A binder for this site on cytokinin riboside 5'-monophosphate phosphoribohydrolase from Bacillota faced a mixed chemical problem. Aromatic rings lay among charged and polar groups on helices, strands and loops, and covering such a surface strips water from groups that then need new partners. Variants of a nanobody were ranked against this site, each made from the running best. All structures and binding outcomes described here were computed, and none was measured.

Target sequence: MKICVYGASSNEIDQAYFDAAYALGKDMAEKKIDLVFGGGDTGIMGAVYRGEKDNKGVTIGVAPRFFDKPGILAKECTQFIFTNTMRERKQKMDDLADAFIMAPGGIGTYEEFFEILTLKQLEQTKKPLVILNTKGYYDSLISLLNSTIENKFMSKDVMDLVIIVNDPFFAIEQIQKQLQEGKDN

Starting nanobody: EVQLVESGGGVVQPGGSLRLSCAASGFSISKYAMYWYRQAAGIERELIASIMSSGGTDYVDSVKGRFTISRDNSENTMYLQMNSLRAEDTGLYYCTAYRYDGKGGYIYSSLEYWGQGTLVTVSS

Predicted structure:
């Protein structure tokens, strides 16, 4: 099983975000779940990577060649895949992954969340999509989705396509449950 | 010196209630995520509920709406309020605490230090 994790690259965030991210990577490694990520060595990406790597898990970095600069990429990945464009990077990460976790992050994380959510709404994928809501970081995003539903721009059924959890261990549990239920159907 | 001690288990009829406690000593729970696990006979230990240091909670579907995890930092104790108990809730209940501050620190009730837990028996 491979899980793709998106999250911020900034190191200037609260320690609680790093704690949750490292715990996620550690739990994935202990459960023999491979990490697919953007290959960055900092922020939440770096913390998930270190959680997986320190616990002898498999780490698969995917980045465009123009990011191959000193101090940017996690060079001790088990596997590193270079692409030519950002679009190829996203497609490769999407193809590799069995499920997606949106850890706290910025615009790029929001973009990927809505891309996968749209594909799920269009029945183009059944892969689990998780929001990891550390410290309530995504409470405003969830409020936006609910407001969109209340104003009838979106069906309430869209919320059934997303798993929302506060704890990294529950993120993994919910993904495993949803993938097992998909096999039984 | 760090210790987590589970208590409050017992025998109860289906539909009944119990309140479990997890008392911590040797550290303050205020900065820790805390967890309840249960283990039925012949089954692997299952994570059932969590409470983050910031107060966020998560539950497995089988207990959601029936169980409530809470913490009281002044008593240095975590609780699990179990309502509408069912036969499948029977098992040993364990608590853990977790914290990572960038130095890799965390605390568990381990199998060596995972005491005996507190036994919940729901008998029909």
């Amino acid at each position: 099983m491979k899980i793709c994790v998106y999250g911020a690259s900034s190191n200037e965030i609260d320690q609680a975000y790093f704690d949750a991210a490292y715990a996620l990577g550690k739990d994935m490694a202990e459960k023999k779940i491979d990490l697919v990520f953007g290959g960055g060595d900092t922020g939440i990406m770096g913390a998930v990577y270190r959680g997986e790597k320190d616990n002898k898990g498999v780490t698969i970095g995917v980045a465009p060649r123009f990011f191959d600069k000193p101090g940017i990429l996690a060079k001790e990945c088990t596997q590193f895949i270079f692409t030519n464009t950002m679009r190829e990077r996203k497609q490769k990460m999407d193809d590799l992954a069995d499920a997606f976790i949106m850890a706290p992050g910025g615009i790029g994380t929001y973009e990927e969340f809505f891309e996968i959510l749209t594909l799920k709404q269009l029945e183009q994928t059944k892969k689990p999509l998780v929001i990891l809501n550390t410290k309530g970081y995504y409470d405003s995003l969830i409020s936006l989705l609910n407001s969109t539903i209340e104003n009838k721009f979106m069906s309430k059924d869209v919320m059934d396509l997303v798993i929302i959890v506060n704890d990294p261990f529950f993120a993994i549990e919910q993904i495993q449950k949803q993938l097992q239920e998909g096999k039984d159907n | 010196e760090v210790q987590l001690v589970e208590s409050g288990g017992g025998v109860v009829q289906p539909g009944g209630s119990l309140r479990l406690s997890c008392a911590a000593s040797g550290f303050s729970i205020s900065k820790y995520a805390m967890y309840w696990y249960r283990q039925a006979a012949g089954i692997e230990r299952e994570l059932i509920a969590s409470i983050m240091s910031s107060g966020g909670t998560d539950y497995v579907d089988s207990v959601k709406g029936r169980f409530t995890i809470s913490r009281d930092n002044s008593e240095n104790t975590m609780y699990l309020q179990m309502n509408s108990l069912r036969a499948e809730d029977t098992g040993l209940y364990y608590c853990t605490a977790y914290r990572y501050d960038g130095k890799g620190g965390y605390i568990y009730s381990s199998l060596e230090y995972w005491g005996q837990g507190t036994l919940v028996t729901v008998s029909s």

Numbering is sequential along each chain and follows no antibody scheme. At the start, the binder's CDR2 lay against target residues Val165 to Asp167 and Phe170, CDR1 met Asp167 and Phe169, and CDR3 reached the helix bearing Asp19, Tyr22 and Ala23.

D58L, in CDR2, came out far behind the starting design in the prediction. Binder Asp58 had rested against target Val165, Asn166 and Phe170 and hydrogen-bonded to the backbone of Asn166 and Asp167. Leucine cannot make those bonds, which may explain why the candidate had no reliable placement.

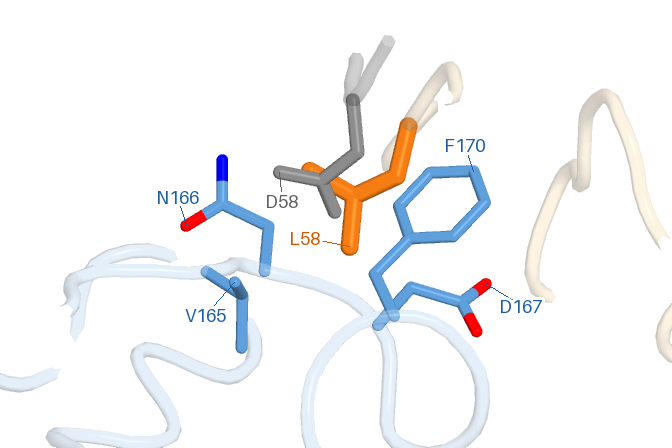
D58L is shown with the old side chain in gray, the new one in orange, and target Val165, Asn166, Asp167 and Phe170 in blue. These views use one predicted model apiece and draw its polar contacts as dashes; the text goes by what most predictions agree on, which may be fewer bonds.

D58N+D101Y was predicted to bind far more weakly, and no dependable pose emerged. Asparagine removed the charge from a group that bonded to the target backbone, while tyrosine enlarged a CDR3 residue that had only grazed target Gln15 and Asp19. Either swap could have been responsible.

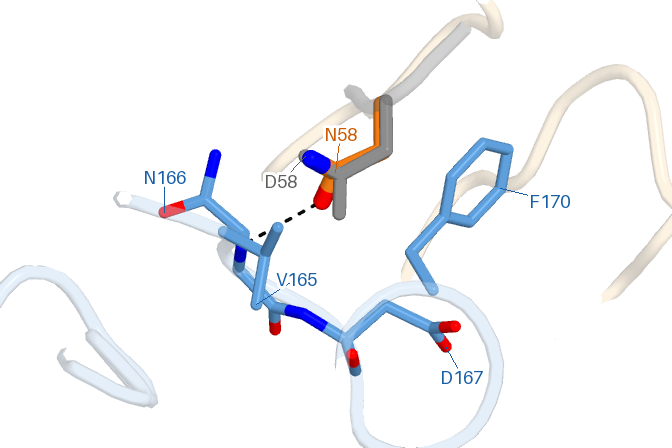
D58N is shown beside target Val165, Asn166, Asp167 and Phe170.

G56L left predicted binding essentially unchanged and was not kept. Binder Gly56 had scarcely reached target Asn166, whereas leucine lay against both Lys135 and Asn166 in a shifted pose. The added contact brought no evident benefit.

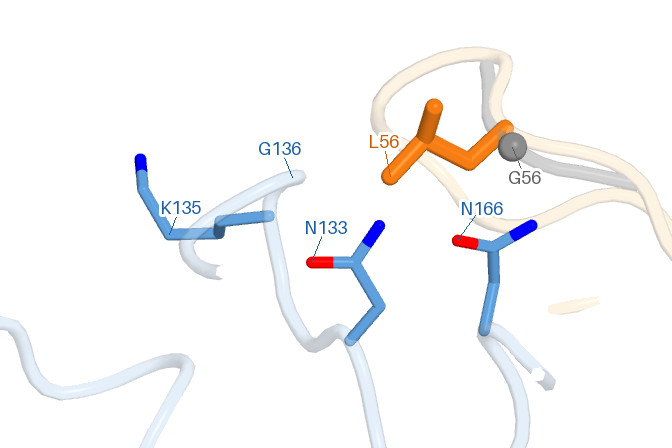
G56L is shown with target Asn133, Lys135, Gly136 and Asn166.

Y35H+G102K came out far ahead in the prediction and became the running best. In CDR1, His35 kept tyrosine's hydrogen bond to target Asp167 and its contact with Phe169, but no longer pressed against Asp167. Binder Ser50 gained a hydrogen bond to that aspartate, binder Asp58 now lay near it despite their like charges, and binder Tyr100 reached target Ala23. The smaller ring may have let its neighbors settle. Lys102 found no lasting partner where glycine had brushed target Gln15, although this candidate alone could not separate the swaps.

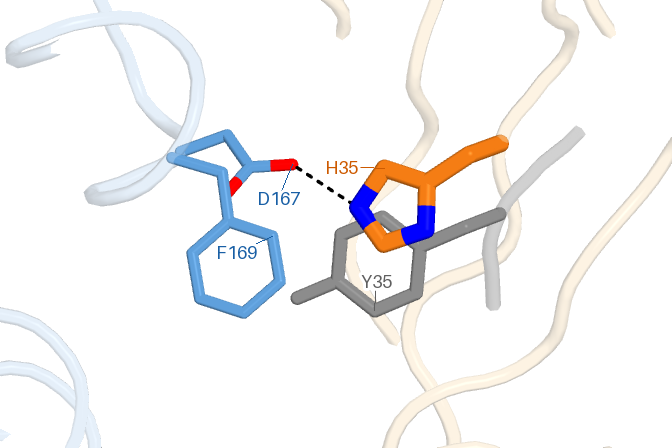
Y35H is shown with target Asp167 and Phe169.

T57S was computed to be unfavorable. Both threonine and serine hydrogen-bonded through their backbone to target Asn166, so the contacts did not explain the cost of losing a methyl group.

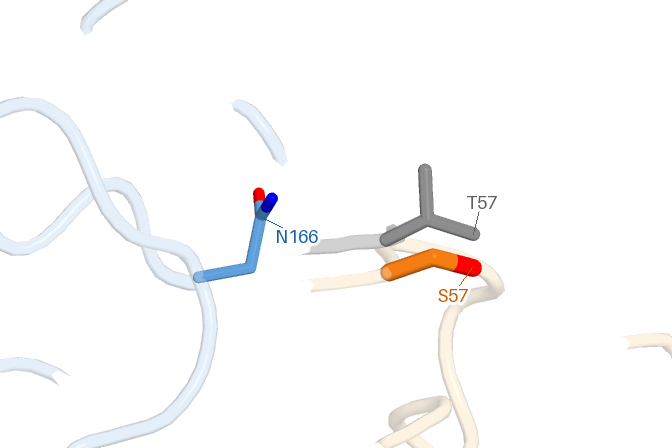
T57S is shown next to target Asn166.

With D58F+K102M, predicted binding was far weaker and the binder could not be placed with confidence. Phenylalanine put a bulky ring where Asp58 had hydrogen-bonded to target Asn166 and Asp167. Because binder Lys102 had no stable contact to lose, position 58 was the likelier cause.

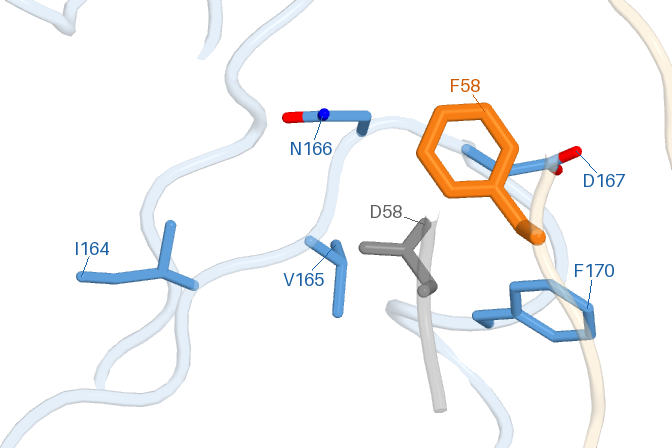
D58F is shown among target Ile164, Val165, Asn166, Asp167 and Phe170.

K102G was predicted to bind more tightly and was carried forward. The restored glycine only skimmed target Gln15, but the pose shifted and more of CDR3 engaged. The backbones of binder Gly104 and Gly105 hydrogen-bonded to target Gln15 and Arg50, respectively, and binder Ile107 met target Tyr22. Glycine's flexibility plausibly allowed this arrangement. The running best now differed from the start only by Y35H, which tied the earlier gain to histidine.

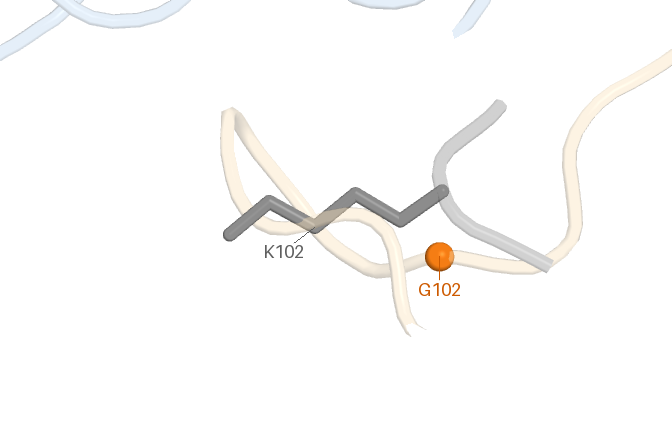
K102G is shown with the old binder laid onto the new pose and no target residue near enough to draw.

H35W fell far behind in the prediction. Tryptophan retained the hydrogen bond to target Asp167 and the contact with Phe169, so lost partners were not the explanation. Since histidine also outranked tyrosine, the position appeared to suit a small ring.

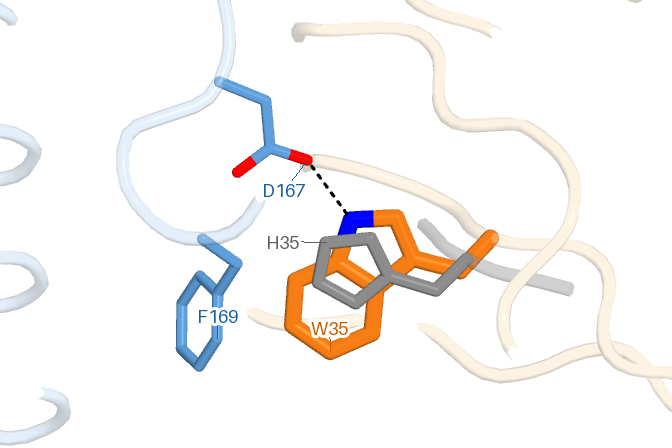
H35W is shown against target Asp167 and Phe169.

M52Y+D58E was computed to be strongly unfavorable and gave no trustworthy pose. Binder Met52 had lain against target Asn166 and Asp167, the same residues whose backbone Asp58 engaged. A rigid ring may have crowded this loop, or glutamate's extra methylene may have misplaced the carboxylate.

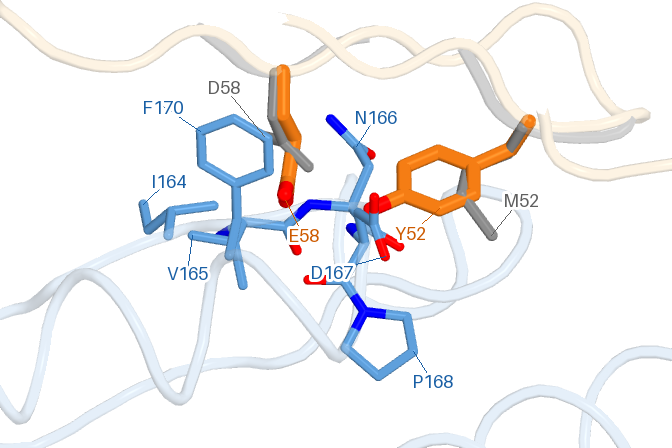
M52Y+D58E is shown laid onto the earlier design's pose, near target Val165, Asn166, Asp167, Pro168 and Phe170.

For D58T, the prediction was much weaker binding. Threonine still touched target Val165 and Phe170 and bonded to the Asn166 backbone, but lost the bond to the Asp167 backbone and the packing against Asn166. Neither relief from the like charge of target Asp167 nor a new salt bridge from binder Glu112 to target Lys26 compensated. Aspartate's hold on the backbone apparently outweighed its electrostatic cost.

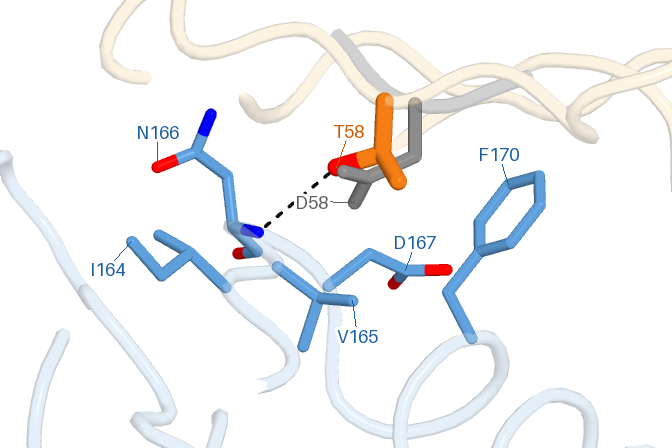
D58T is shown with target Ile164, Val165, Asn166, Asp167 and Phe170.

G104L+I107D came out far behind in the prediction. Leucine met target Phe18 but gave up glycine's backbone hydrogen bond to Gln15, while aspartate lost isoleucine's contact with target Tyr22. Either loss could have loosened CDR3, and an added hydrogen bond from binder Asp58 to target Asn166 did not offset them.

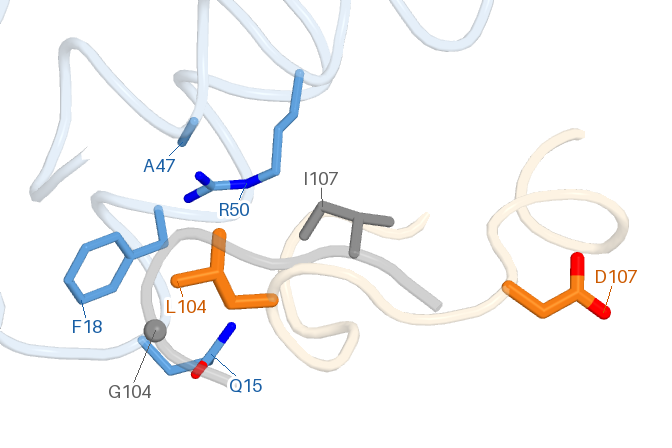
G104L+I107D is shown with the old binder laid onto the new pose, beside target Gln15, Phe18, Ala47 and Arg50.

Y98S+Y100T was predicted to bind far more weakly, with no well-defined pose. Binder Tyr98 had leaned on target Phe169, and Tyr100 had covered target Asp19, Tyr22, Ala23 and Lys26. The short polar replacements probably could not span that surface, though their separate effects were unresolved.

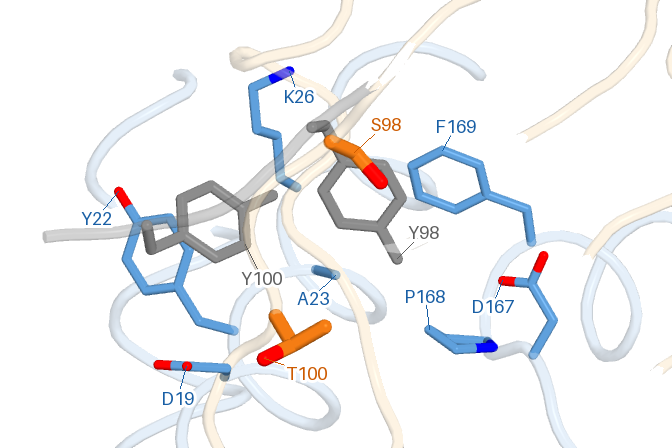
Y98S+Y100T is shown laid onto the earlier design's pose, with target residues including Asp19, Tyr22, Ala23, Lys26 and Phe169.

M52Y+G105K was computed to be highly unfavorable, and its placement was uncertain. Tyrosine replaced the flexible methionine against target Asn166 and Asp167, and lysine replaced the glycine whose backbone bonded to target Arg50. Crowding at the first position and charge repulsion at the second were both plausible.

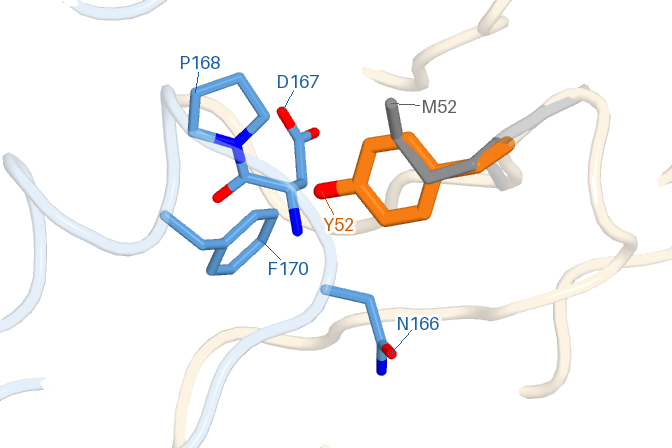
M52Y is shown laid onto the earlier design's pose, with target Asn166, Asp167, Pro168 and Phe170.

S54W+Y100M came out ahead in the prediction and became the running best. Binder Ser54 had contacted only target Lys135, whereas tryptophan spread across Asn133, Thr134, Lys135 and Asn166. Binder Met100 preserved tyrosine's contacts with target Asp19, Tyr22, Ala23 and Lys26. The broad indole face offered a likely source of the gain, but neither swap was tested alone.

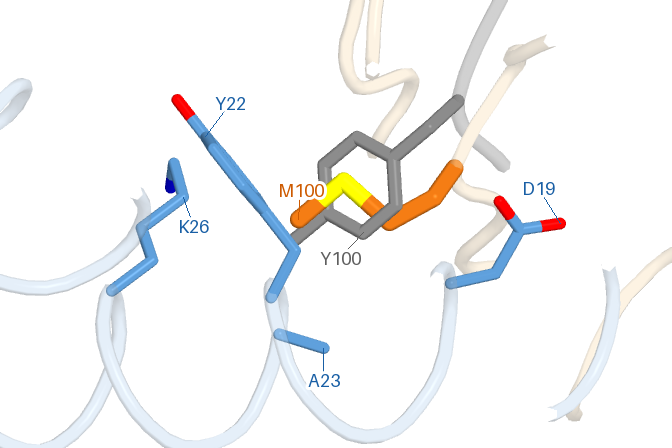
Y100M is shown against target Asp19, Tyr22, Ala23 and Lys26.

M52F was predicted to bind much more weakly and yielded no credible pose. Methionine had fitted against target Asn166 and Asp167, and phenylalanine kept its hydrophobicity without its slim, flexible shape. This single swap suggested that a ring fitted poorly here, consistent with both M52Y candidates.

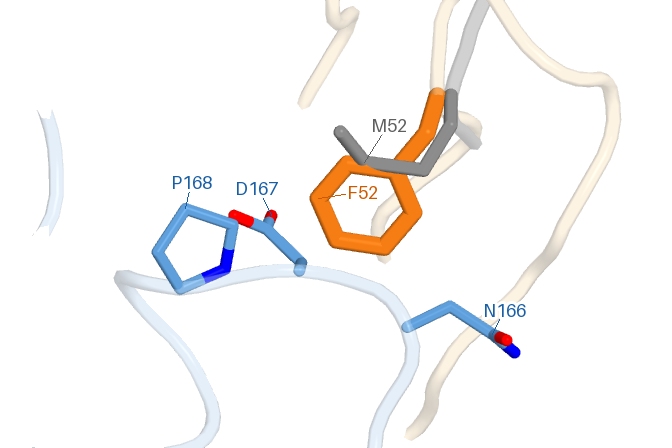
M52F is shown laid onto the earlier design's pose, beside target Asn166, Asp167 and Pro168.

Y106E drew about level with the running best in the prediction and was not adopted. Glutamate replaced tyrosine's packing against target Arg50 with a salt bridge, and binder Gly102 gained a backbone hydrogen bond to target Asp19. However, binder Gly104 and Gly105 lost their respective backbone bonds to target Gln15 and Arg50, so gains and losses may have cancelled.

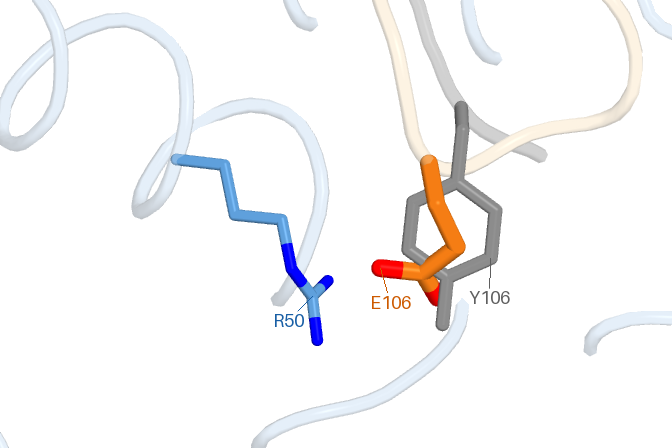
Y106E is shown with target Arg50.

The overall best design carried Y35H+S54W+Y100M. It had a confidently modelled interface and was predicted to bind far more tightly than the start.

Final nanobody: EVQLVESGGGVVQPGGSLRLSCAASGFSISKYAMHWYRQAAGIERELIASIMSWGGTDYVDSVKGRFTISRDNSENTMYLQMNSLRAEDTGLYYCTAYRMDGKGGYIYSSLEYWGQGTLVTVSS

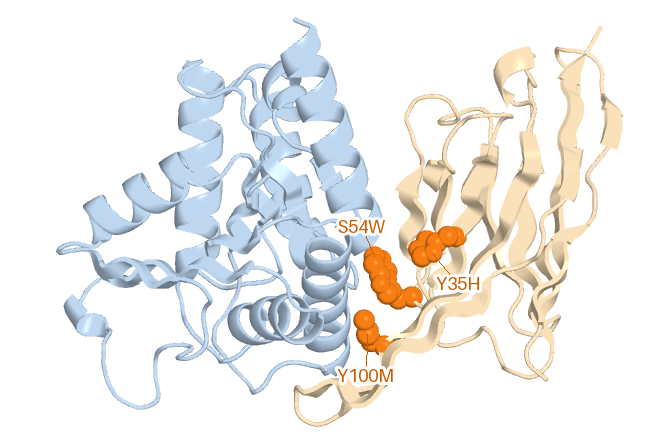
The whole final complex is shown with the target in pale blue, the binder in pale orange, and the side chains that differ from the start as orange spheres.

The predictions favored a binder closely fitted around target Asn166 and Asp167: aspartate at position 58 to bond to their backbone, compact histidine at 35 and serine at 50 to bond to Asp167, flexible methionine at 52, and threonine over serine at 57. In the framework, binder Leu47 and Val60 covered the target's Phe169 and Phe170 patch and binder Asp61 paired with target Lys177, though these positions were not varied. Tryptophan at 54, over the loop around target Lys135, was favored together with methionine at 100. Elsewhere in CDR3, the preferred design kept substantial packing side chains at 98 and 107 and glycines at 102, 104 and 105, although only Gly102 was tested alone, while position 106 accepted tyrosine or glutamate. The predictions argued against replacing Asp58, placing a larger ring at 35 or an aromatic residue at 52, shortening 98 and 100 together, and putting lysine at 102.